A nanobody against the DUF3088 domain-containing protein: side-chain choices over a mixed helix and strand surface

The target was a DUF3088 domain-containing protein from Pseudomonadota, and the sequence used may be one domain of it. The binder was a nanobody, a single antibody domain that reaches its target through three variable loops (CDR1, CDR2 and CDR3) and, here, through much of its framework as well. Every structure, contact and rise or fall in binding described below was computed, not measured in a laboratory.

Target sequence: MKNTLYLLKMGFSDLNYPGSLFLCPDCTLLEGVLATNPELRESTDVVYVDFDKPRKLLVDLIGEENQSLPVLVFADGQNFINDVDGILAEFAMTNGCPAKHP
Starting nanobody sequence: QVQLQESGGGLVQAGGSLRLSCAASGSDVGNNYMTWYRQAPGKQREWVATMGLGDLTAYASSVEGRFTLSRDNAKNTVYLQMNSLKPEDTAVYYCNLRDEDERYWGQGTQVTVSS

Computed backbone of the complex, before any changes:
Amino acid sequence: MKNTLYLLKMGFSDLNYPGSLFLCPDCTLLEGVLATNPELRESTDVVYVDFDKPRKLLVDLIGEENQSLPVLVFADGQNFINDVDGILAEFAMTNGCPAKHP
Amino acid sequence: QVQLQESGGGLVQAGGSLRLSCAASGSDVGNNYMTWYRQAPGKQREWVATMGLGDLTAYASSVEGRFTLSRDNAKNTVYLQMNSLKPEDTAVYYCNLRDEDERYWGQGTQVTVSS
């Protein structure tokens, strides 16, 4: 079983800002980390989530209060990280990935 | 053998403060990633905060500004100062030490925040 990284699908629409497409900066950062670290990418399942709430996939896994992205859900079925800085810390520790520059 | 012991939990009124401690033996808190997780009843264990190497800290957005990590290498202990506590902070808090590919967990300490 692999850990699963949930990301906002790039190029999403937001009804509060019609006529534009958006990216999530935190999710995009993690896509860059995956792209430059092939061992991490191969050991990680990536799932893209649509922007609109409720994000039922996340709600069912970790509760309706935890719908923000990105989220890393551990294969052990016990743990998750719902913040980009925590996810980066995990990747640095497990795969030697670079830390975010201060 | 790496062992972790959490302490400092208890019952506190909303708006109050607690300081959790995680005392380690068998490995140095200063040379490893030290992480706090919490688990509310019926939920999966949620990341709270990590102290990485070089005293680099990261916090979950739900606790940032209210919780503060610190480390005392002489006592081989990591602390989580929790201020402005809310009922939604109610959980068992677990300390984790990561040593290469090994994760070590304490038994947890209960934090209950009453409204």

Residues are numbered sequentially along each chain as shown, not by an antibody numbering scheme.

The site posed a mixed chemical problem. One part was a strand, N79 to I81 of the target, whose backbone could pair with a binder. Beside it ran a helix that offered small and nonpolar side chains (A89, A92, M93) close to acidic ones (D85, E90). A binder therefore had to satisfy backbone hydrogen bonds, cover a greasy patch and answer negative charge, all within a small area.

In the starting model, the nanobody's framework held the strand. Binder R45 and W47 made backbone-to-backbone hydrogen bonds with the target's Q78 and F80, the Q44 side chain bonded to the backbone of G77, and K43 formed a salt bridge with E65. The loops covered the helix: Y33 lay against M93, T50 against A89 and A58 against D85, while R98 and R103 both paired with E90. Each design below is compared with the reference, meaning the best design up to that point.

1. The first design carried one change, Y33->M, in CDR1. In the reference, Y33 rested on the target's M93. The change was predicted to weaken binding, and the starting design remained the reference. M33 could not be placed confidently at the interface, so its contacts explain little. One possible reason is that methionine, though nonpolar, lacks the flat aromatic ring that tyrosine offered to M93.

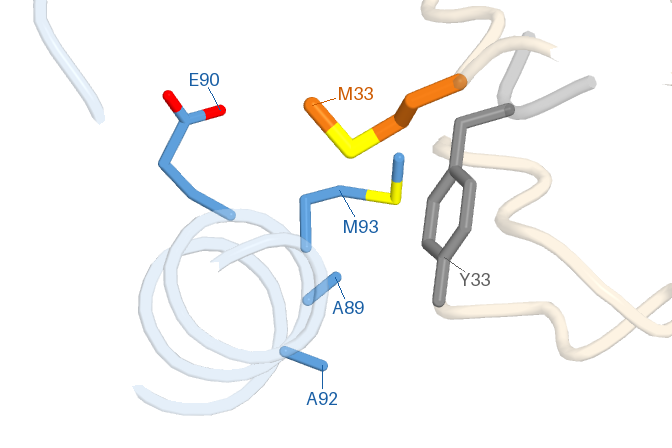
Close-up of Y33->M, with the old side chain in gray, the new one in orange and the target's A89, E90, A92 and M93 in blue. In every panel, a dashed line is a polar contact in that particular model; a bond that most other predictions lack is treated as absent in the text.

2. The next design combined Y33->V/T50->H/Y59->F. Y33 touched the target's M93, T50 in CDR2 touched A89, and Y59, also in CDR2, came only marginally near D83. Predicted binding was reduced, and the reference stood. None of the three new side chains had a trustworthy modelled position, so the loss cannot be divided among them. Valine did remove the aromatic ring at position 33, which may have contributed.

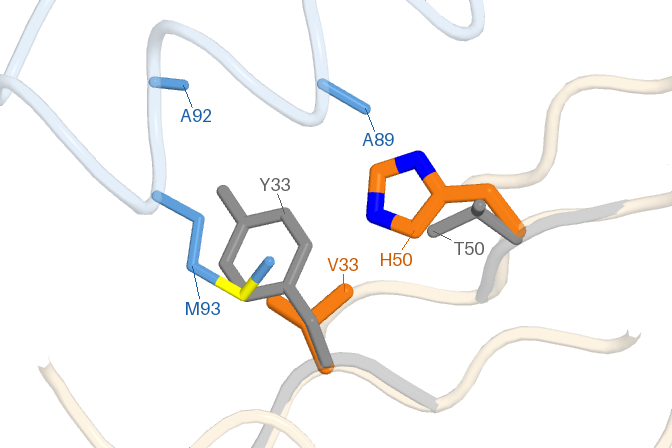
Close-up of Y33->V and T50->H, laid onto the earlier design's pose, with the target's A89, A92 and M93.

3. Here the changes were Y33->L/T50->I/R98->N. Beyond the contacts of Y33 with M93 and T50 with A89, this design altered R98 in CDR3, which formed a salt bridge with the target's E90 and also lay against M93. The modelled interface deteriorated, and the starting design was kept. Again the new residues could not be positioned with confidence. Asparagine is uncharged and could not replace the salt bridge, but whether that, the leucine or the isoleucine mattered most is unknown.

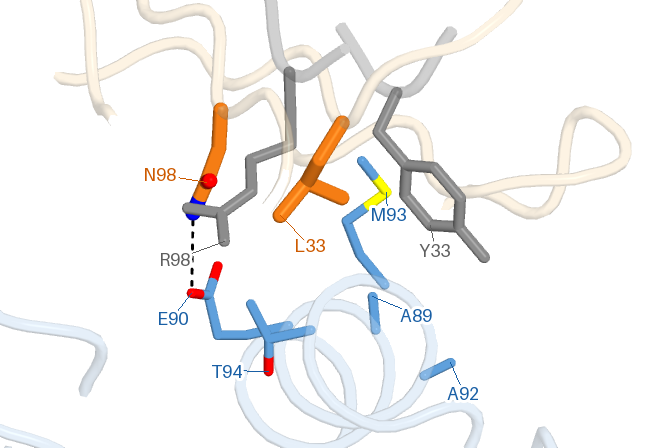
Close-up of Y33->L and R98->N, with the target's A89, E90, A92, M93 and T94.

4. This design joined Y33->W in CDR1 with A58->V in CDR2. Y33 touched the target's M93, and A58 sat against D85. The pair was predicted to strengthen binding by a large margin and became the new reference. W33 now reached A89, A92 and M93, while V58 kept its contact with D85. Framework R45 also gained hydrogen bonds to the target's Q78 and N79. The larger aromatic surface over the nonpolar patch probably helped, but the two changes came together and their shares cannot be separated.

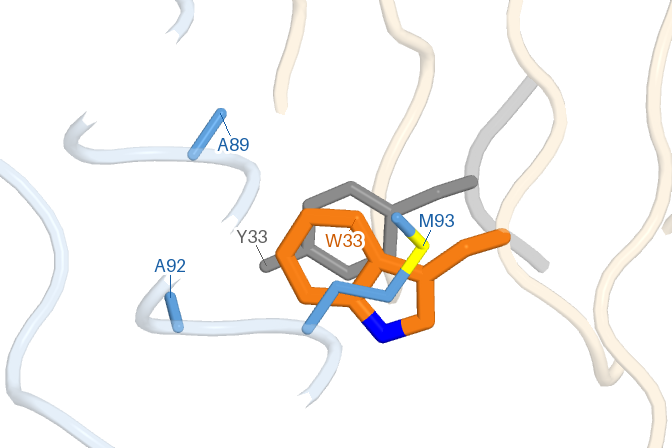
Close-up of Y33->W, with the target's A89, A92 and M93.

5. A single change followed in CDR3, R98->M. In the new reference, R98 lay against the target's M93 and T94, and its earlier salt bridge with E90 was no longer seen. Predicted binding improved, and M98 was carried forward. The methionine rested on M93, and T50 regained contact with A89, although Y37 lost its contact with N79. A likely reason is that an uncharged, nonpolar side chain suits M93 better than an arginine without an acidic partner.

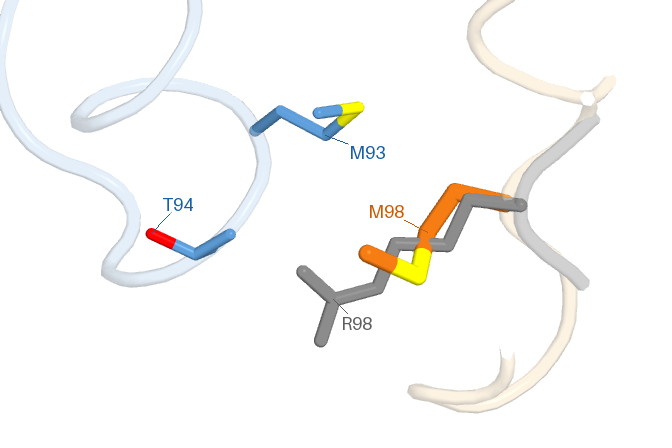
Close-up of R98->M, with the target's M93 and T94.

6. Attention returned to CDR1 with W33->V. The tryptophan covered the target's A89, A92 and M93. The change was predicted to weaken binding severely, and W33 stayed in the reference. V33 kept only M93, and T50 lost its contact with A89. Valine is nonpolar but much smaller, so the simplest inference is that it left part of the patch uncovered.

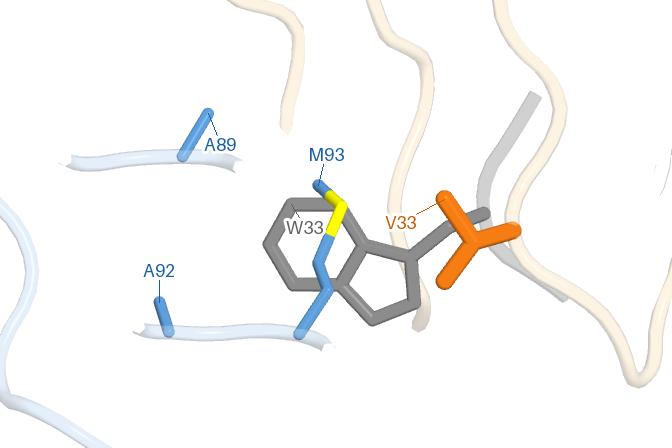
Close-up of W33->V, with the target's A89, A92 and M93.

7. The changes in this design were W33->E/L56->I. W33 spanned A89, A92 and M93 of the target, while L56 in CDR2 only grazed A99 and P102. The modelled interface deteriorated greatly, and the reference was unchanged. E33 still touched M93 but now sat near the target's E90, and I56 made no lasting contact. Two negative charges close together repel, which probably counted against E33; the effect of I56 was not isolated.

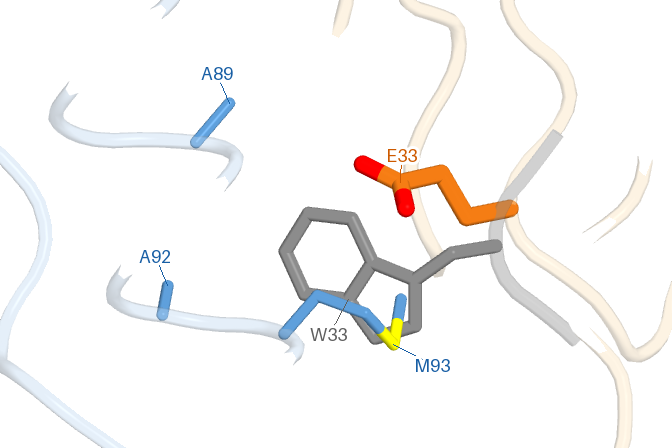
Close-up of W33->E, with the target's A89, A92 and M93.

8. Position 33 changed once more, this time by W33->P, replacing the side chain that lay across the target's A89, A92 and M93. Predicted binding was reduced, and the proline was not kept. It touched M93 alone. Being small and non-aromatic, it probably could not cover the two alanines as tryptophan had.

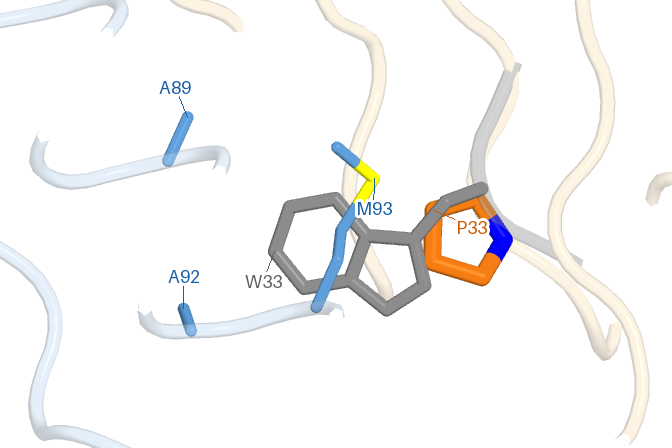
Close-up of W33->P, with the target's A89, A92 and M93.

9. In W33->F, one aromatic residue replaced another over the target's A89, A92 and M93. The change was predicted to strengthen binding, and F33 entered the reference. The phenylalanine touched A92 and M93 but not A89. Elsewhere, Y37 gained contact with I81 and M98 with T94. The smaller ring may have let neighboring binder residues settle better, since the contact lost at A89 was offset by others nearby.

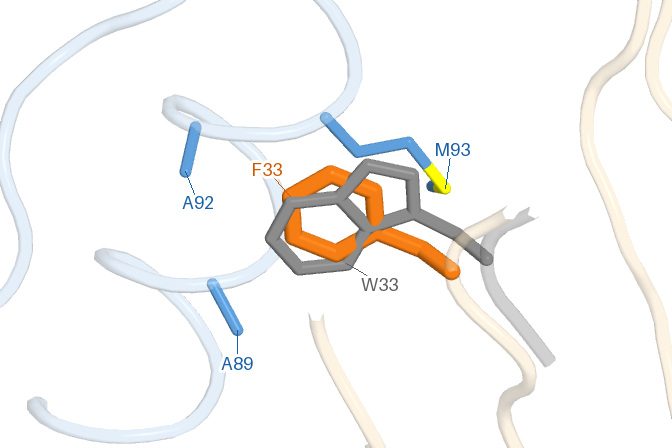
Close-up of W33->F, with the target's A89, A92 and M93.

10. This design paired F33->M with Y59->W. F33 rested on the target's A92 and M93, and Y59 was only marginally close to D83. Binding was predicted to weaken greatly, so the reference held. M33 touched M93 only, and W59 came no nearer to D83 than the tyrosine had. Y37 lost I81, and R45 lost its hydrogen bond to N79. Losing the aromatic ring at 33 is a plausible cause, though this design alone could not exclude a cost from W59.

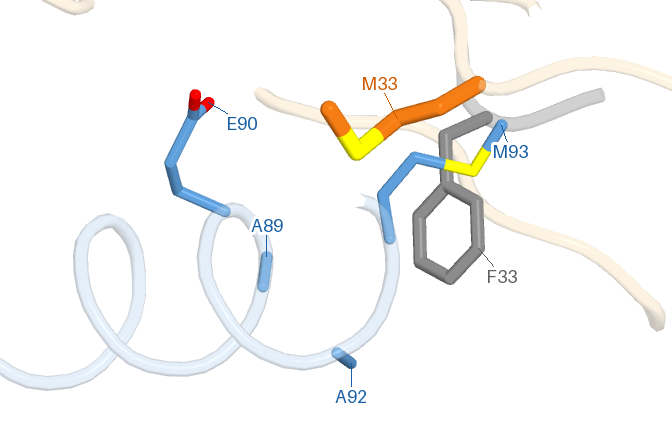
Close-up of F33->M, with the target's A89, E90, A92 and M93.

11. The change here was G30->S, in CDR1. G30 had no steady contact with the target. Predicted binding was essentially unchanged, and the glycine was retained. S30 also made no steady contact, which fits a position that seems to lie outside the working interface.

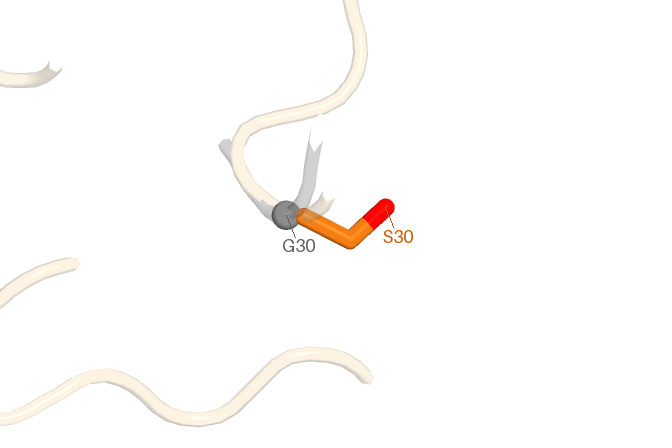
Close-up of G30->S, where no target residue is close enough to be drawn.

12. With F33->E, an acidic side chain took the place of the ring that lay on the target's A92 and M93. The modelled interface deteriorated severely, and F33 was kept. E33 touched only M93. A charged group is poorly suited to a nonpolar patch, and the acidic E90 nearby offers it no favorable partner.

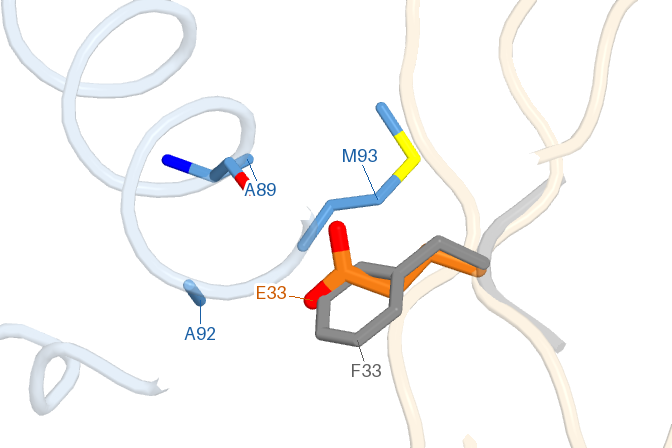
Close-up of F33->E, with the target's A89, A92 and M93.

13. Three changes were combined in F33->V/V58->R/Y59->K. F33 covered A92 and M93 of the target, V58 lay against D85, and Y59 approached D83 only loosely. Predicted binding fell by a large margin, and none of the changes was adopted. No reliable placement emerged for any of the three. The two new positive charges might have been expected to suit the nearby aspartates, but no such pairing could be confirmed. Losing the ring at 33 may have contributed, in an unknown proportion.

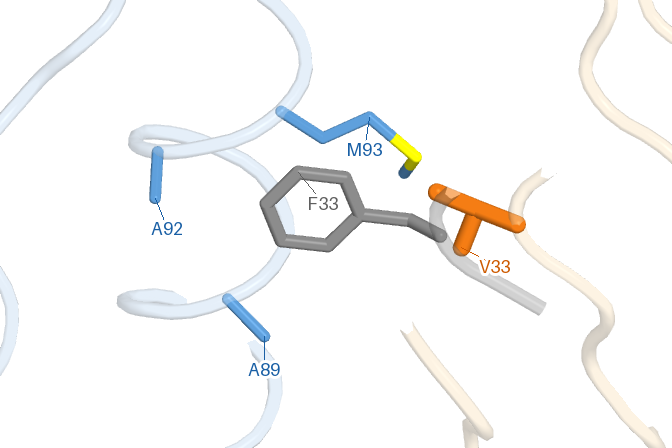
Close-up of F33->V, with the target's A89, A92 and M93.

14. The changes F33->W/Y59->S put tryptophan back at position 33, where F33 touched the target's A92 and M93, and shortened Y59, which was marginal to D83. The pair was predicted to weaken binding, and the reference remained. W33 recovered A89 along with A92 and M93, but contacts disappeared elsewhere: Y37 with I81, V58 with D85, and M98 with T94. More contact at one position evidently did not ensure a better whole, though the part played by S59 is unresolved.

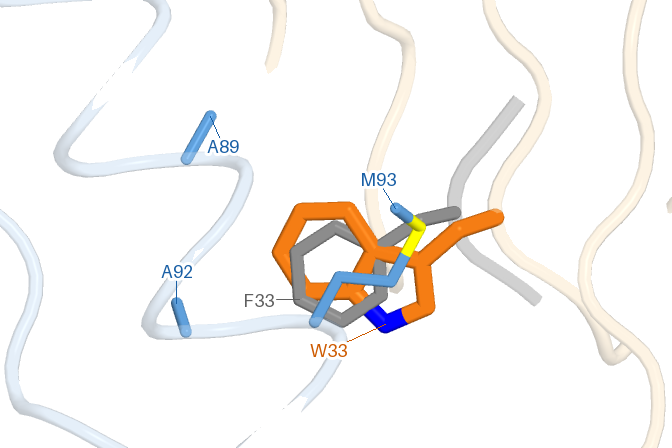
Close-up of F33->W, with the target's A89, A92 and M93.

15. F33->M was then made by itself, again replacing the ring on the target's A92 and M93. Predicted binding was sharply reduced, and F33 stayed. M33 touched E90 and M93 but not A92, and Y37 lost I81. This isolated the methionine: it was enough to cause a large loss without any change at position 59. A flexible chain seems a poor substitute for an aromatic ring here.

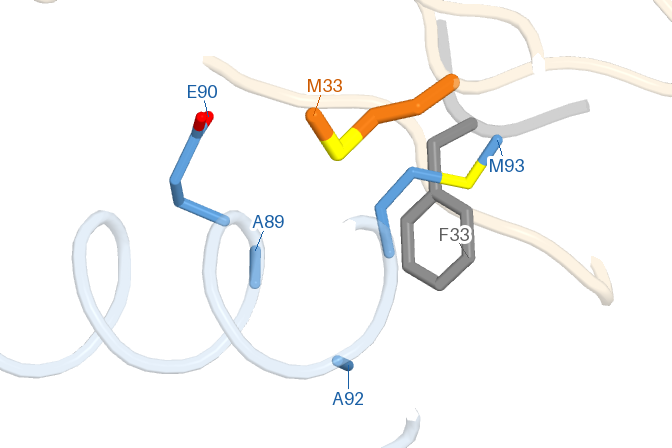
Close-up of F33->M made alone, with the target's A89, E90, A92 and M93.

16. In CDR3, R103->L altered the arginine that formed a salt bridge with the target's E90. The change was predicted to weaken binding greatly, and R103 was retained. L103 had no confident modelled position. Leucine carries no charge, so the likeliest reason is that E90 lost its positive partner.

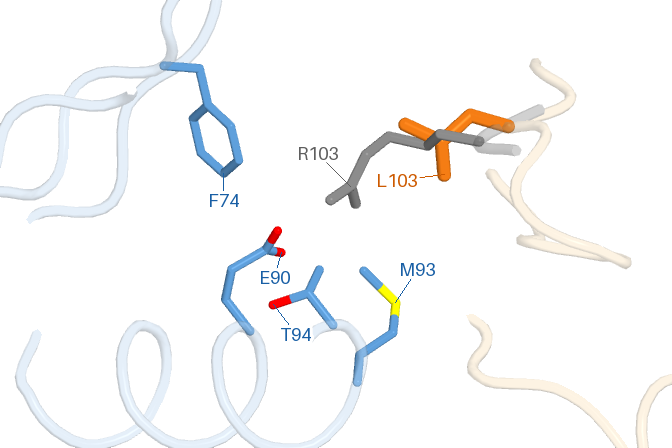
Close-up of R103->L, with the target's F74, E90, M93 and T94.

17. This design brought together G52->M/Y59->F/E102->V. G52 in CDR2 and E102 in CDR3 had no steady contact with the target, and Y59 was marginal to D83. Predicted binding improved, and all three changes were carried forward. M52 now lay against A89 and A99, F59 stayed marginal to D83, and V102 made no steady contact. The new nonpolar contact from M52 is the most visible explanation, but the three contributions were not separated.

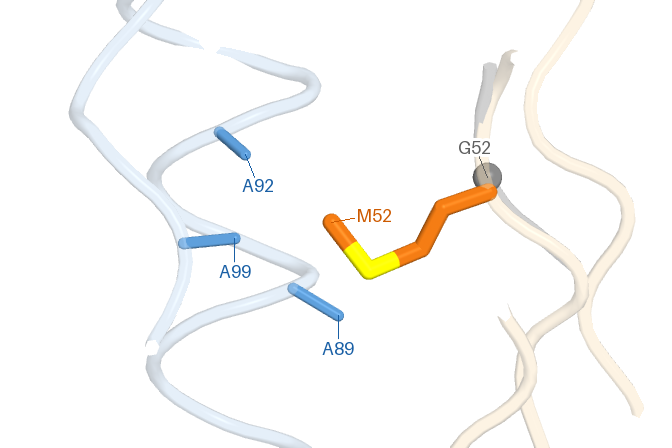
Close-up of G52->M, with the target's A89, A92 and A99.

18. Two neighboring CDR2 residues changed in M52->L/L53->P. M52 touched the target's A89 and A99, whereas L53 had no steady contact. Predicted binding was level with the reference, which was left as it was. L52 only skimmed A89 and A99, and P53 remained out of contact. The contacts do not explain why the weaker touch at 52 carried no visible cost.

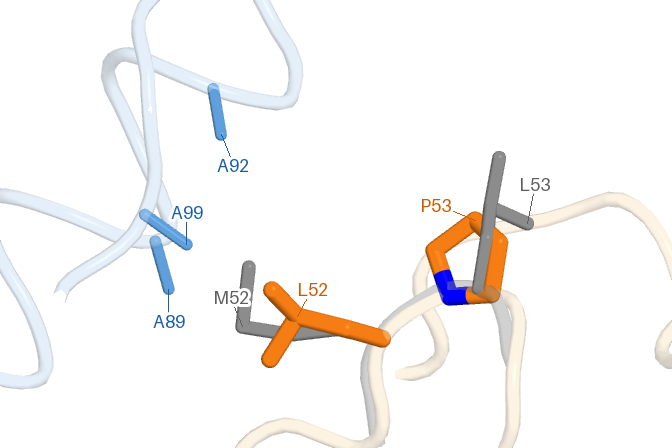
Close-up of M52->L and L53->P, with the target's A89, A92 and A99.

19. The change F33->Y restored the tyrosine of the starting design at position 33, in place of the ring resting on A92 and M93 of the target. It made no meaningful difference to predicted binding, and F33 was kept. Y33 touched the same two residues. The added hydroxyl apparently neither helped nor hurt, which fits a position where the aromatic ring matters most.

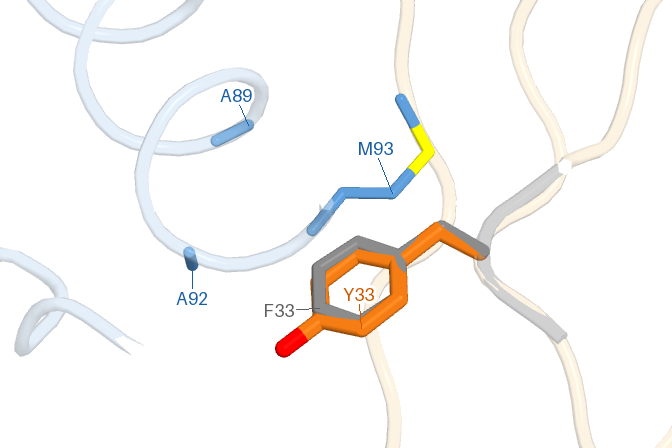
Close-up of F33->Y, with the target's A89, A92 and M93.

The best design overall was therefore the one reached with G52->M/Y59->F/E102->V. Relative to the start it carried Y33->F, G52->M, A58->V, Y59->F, R98->M and E102->V, and it was predicted to bind far more strongly.

Final nanobody sequence: QVQLQESGGGLVQAGGSLRLSCAASGSDVGNNFMTWYRQAPGKQREWVATMMLGDLTVFASSVEGRFTLSRDNAKNTVYLQMNSLKPEDTAVYYCNLMDEDVRYWGQGTQVTVSS

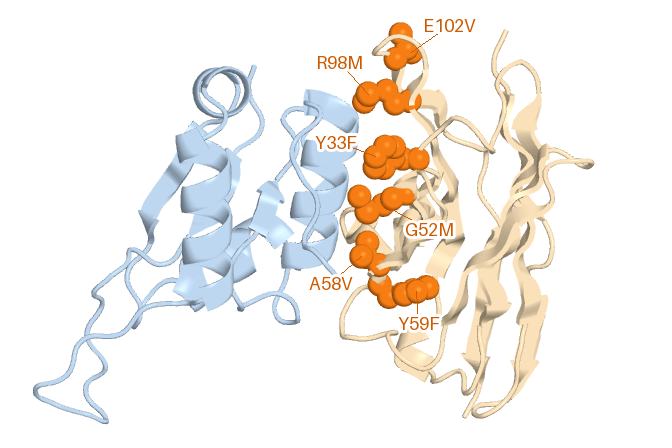
The whole final complex, with the target in pale blue, the binder in pale orange and the side chains that differ from the start shown as orange spheres.

What this target wants from a binder, as far as the predictions go, begins with an aromatic residue at position 33, over the target's A92 and M93. Phenylalanine and tyrosine were predicted to serve equally well in the late reference, and phenylalanine was favored over tryptophan. Methionine, valine, leucine, proline and glutamate all appeared in weaker designs, and methionine, valine and proline each did so as single changes. Because tyrosine finally matched phenylalanine, the large early gain should not be credited to W33 alone; A58->V, which kept contact with D85, may have mattered too.

Charge needs to be placed selectively. The predictions favor keeping an arginine at 103 to pair with E90, and a nonpolar methionine at 98 against M93 and T94. They disfavor a negative side chain at 33. At 52, a nonpolar residue that can reach A89 and A99 looks useful, but its benefit was never isolated, and leucine, tested alongside a proline at 53, did about as well as methionine. Positions 59 and 102 changed only in company, so their value remains open, and position 30 appeared indifferent to serine.

Under all of this lies the framework's hold on the strand, which was never altered directly: R45 and W47 pairing through their backbones with Q78 and F80, Q44 bonding through its side chain to the target's backbone, and K43 facing E65. The predictions give no reason to disturb it. What they favor is an aromatic ring and nonpolar side chains over the greasy part of the helix, a positive charge kept for E90, and caution toward any change that gains contact in one place while loosening it in another.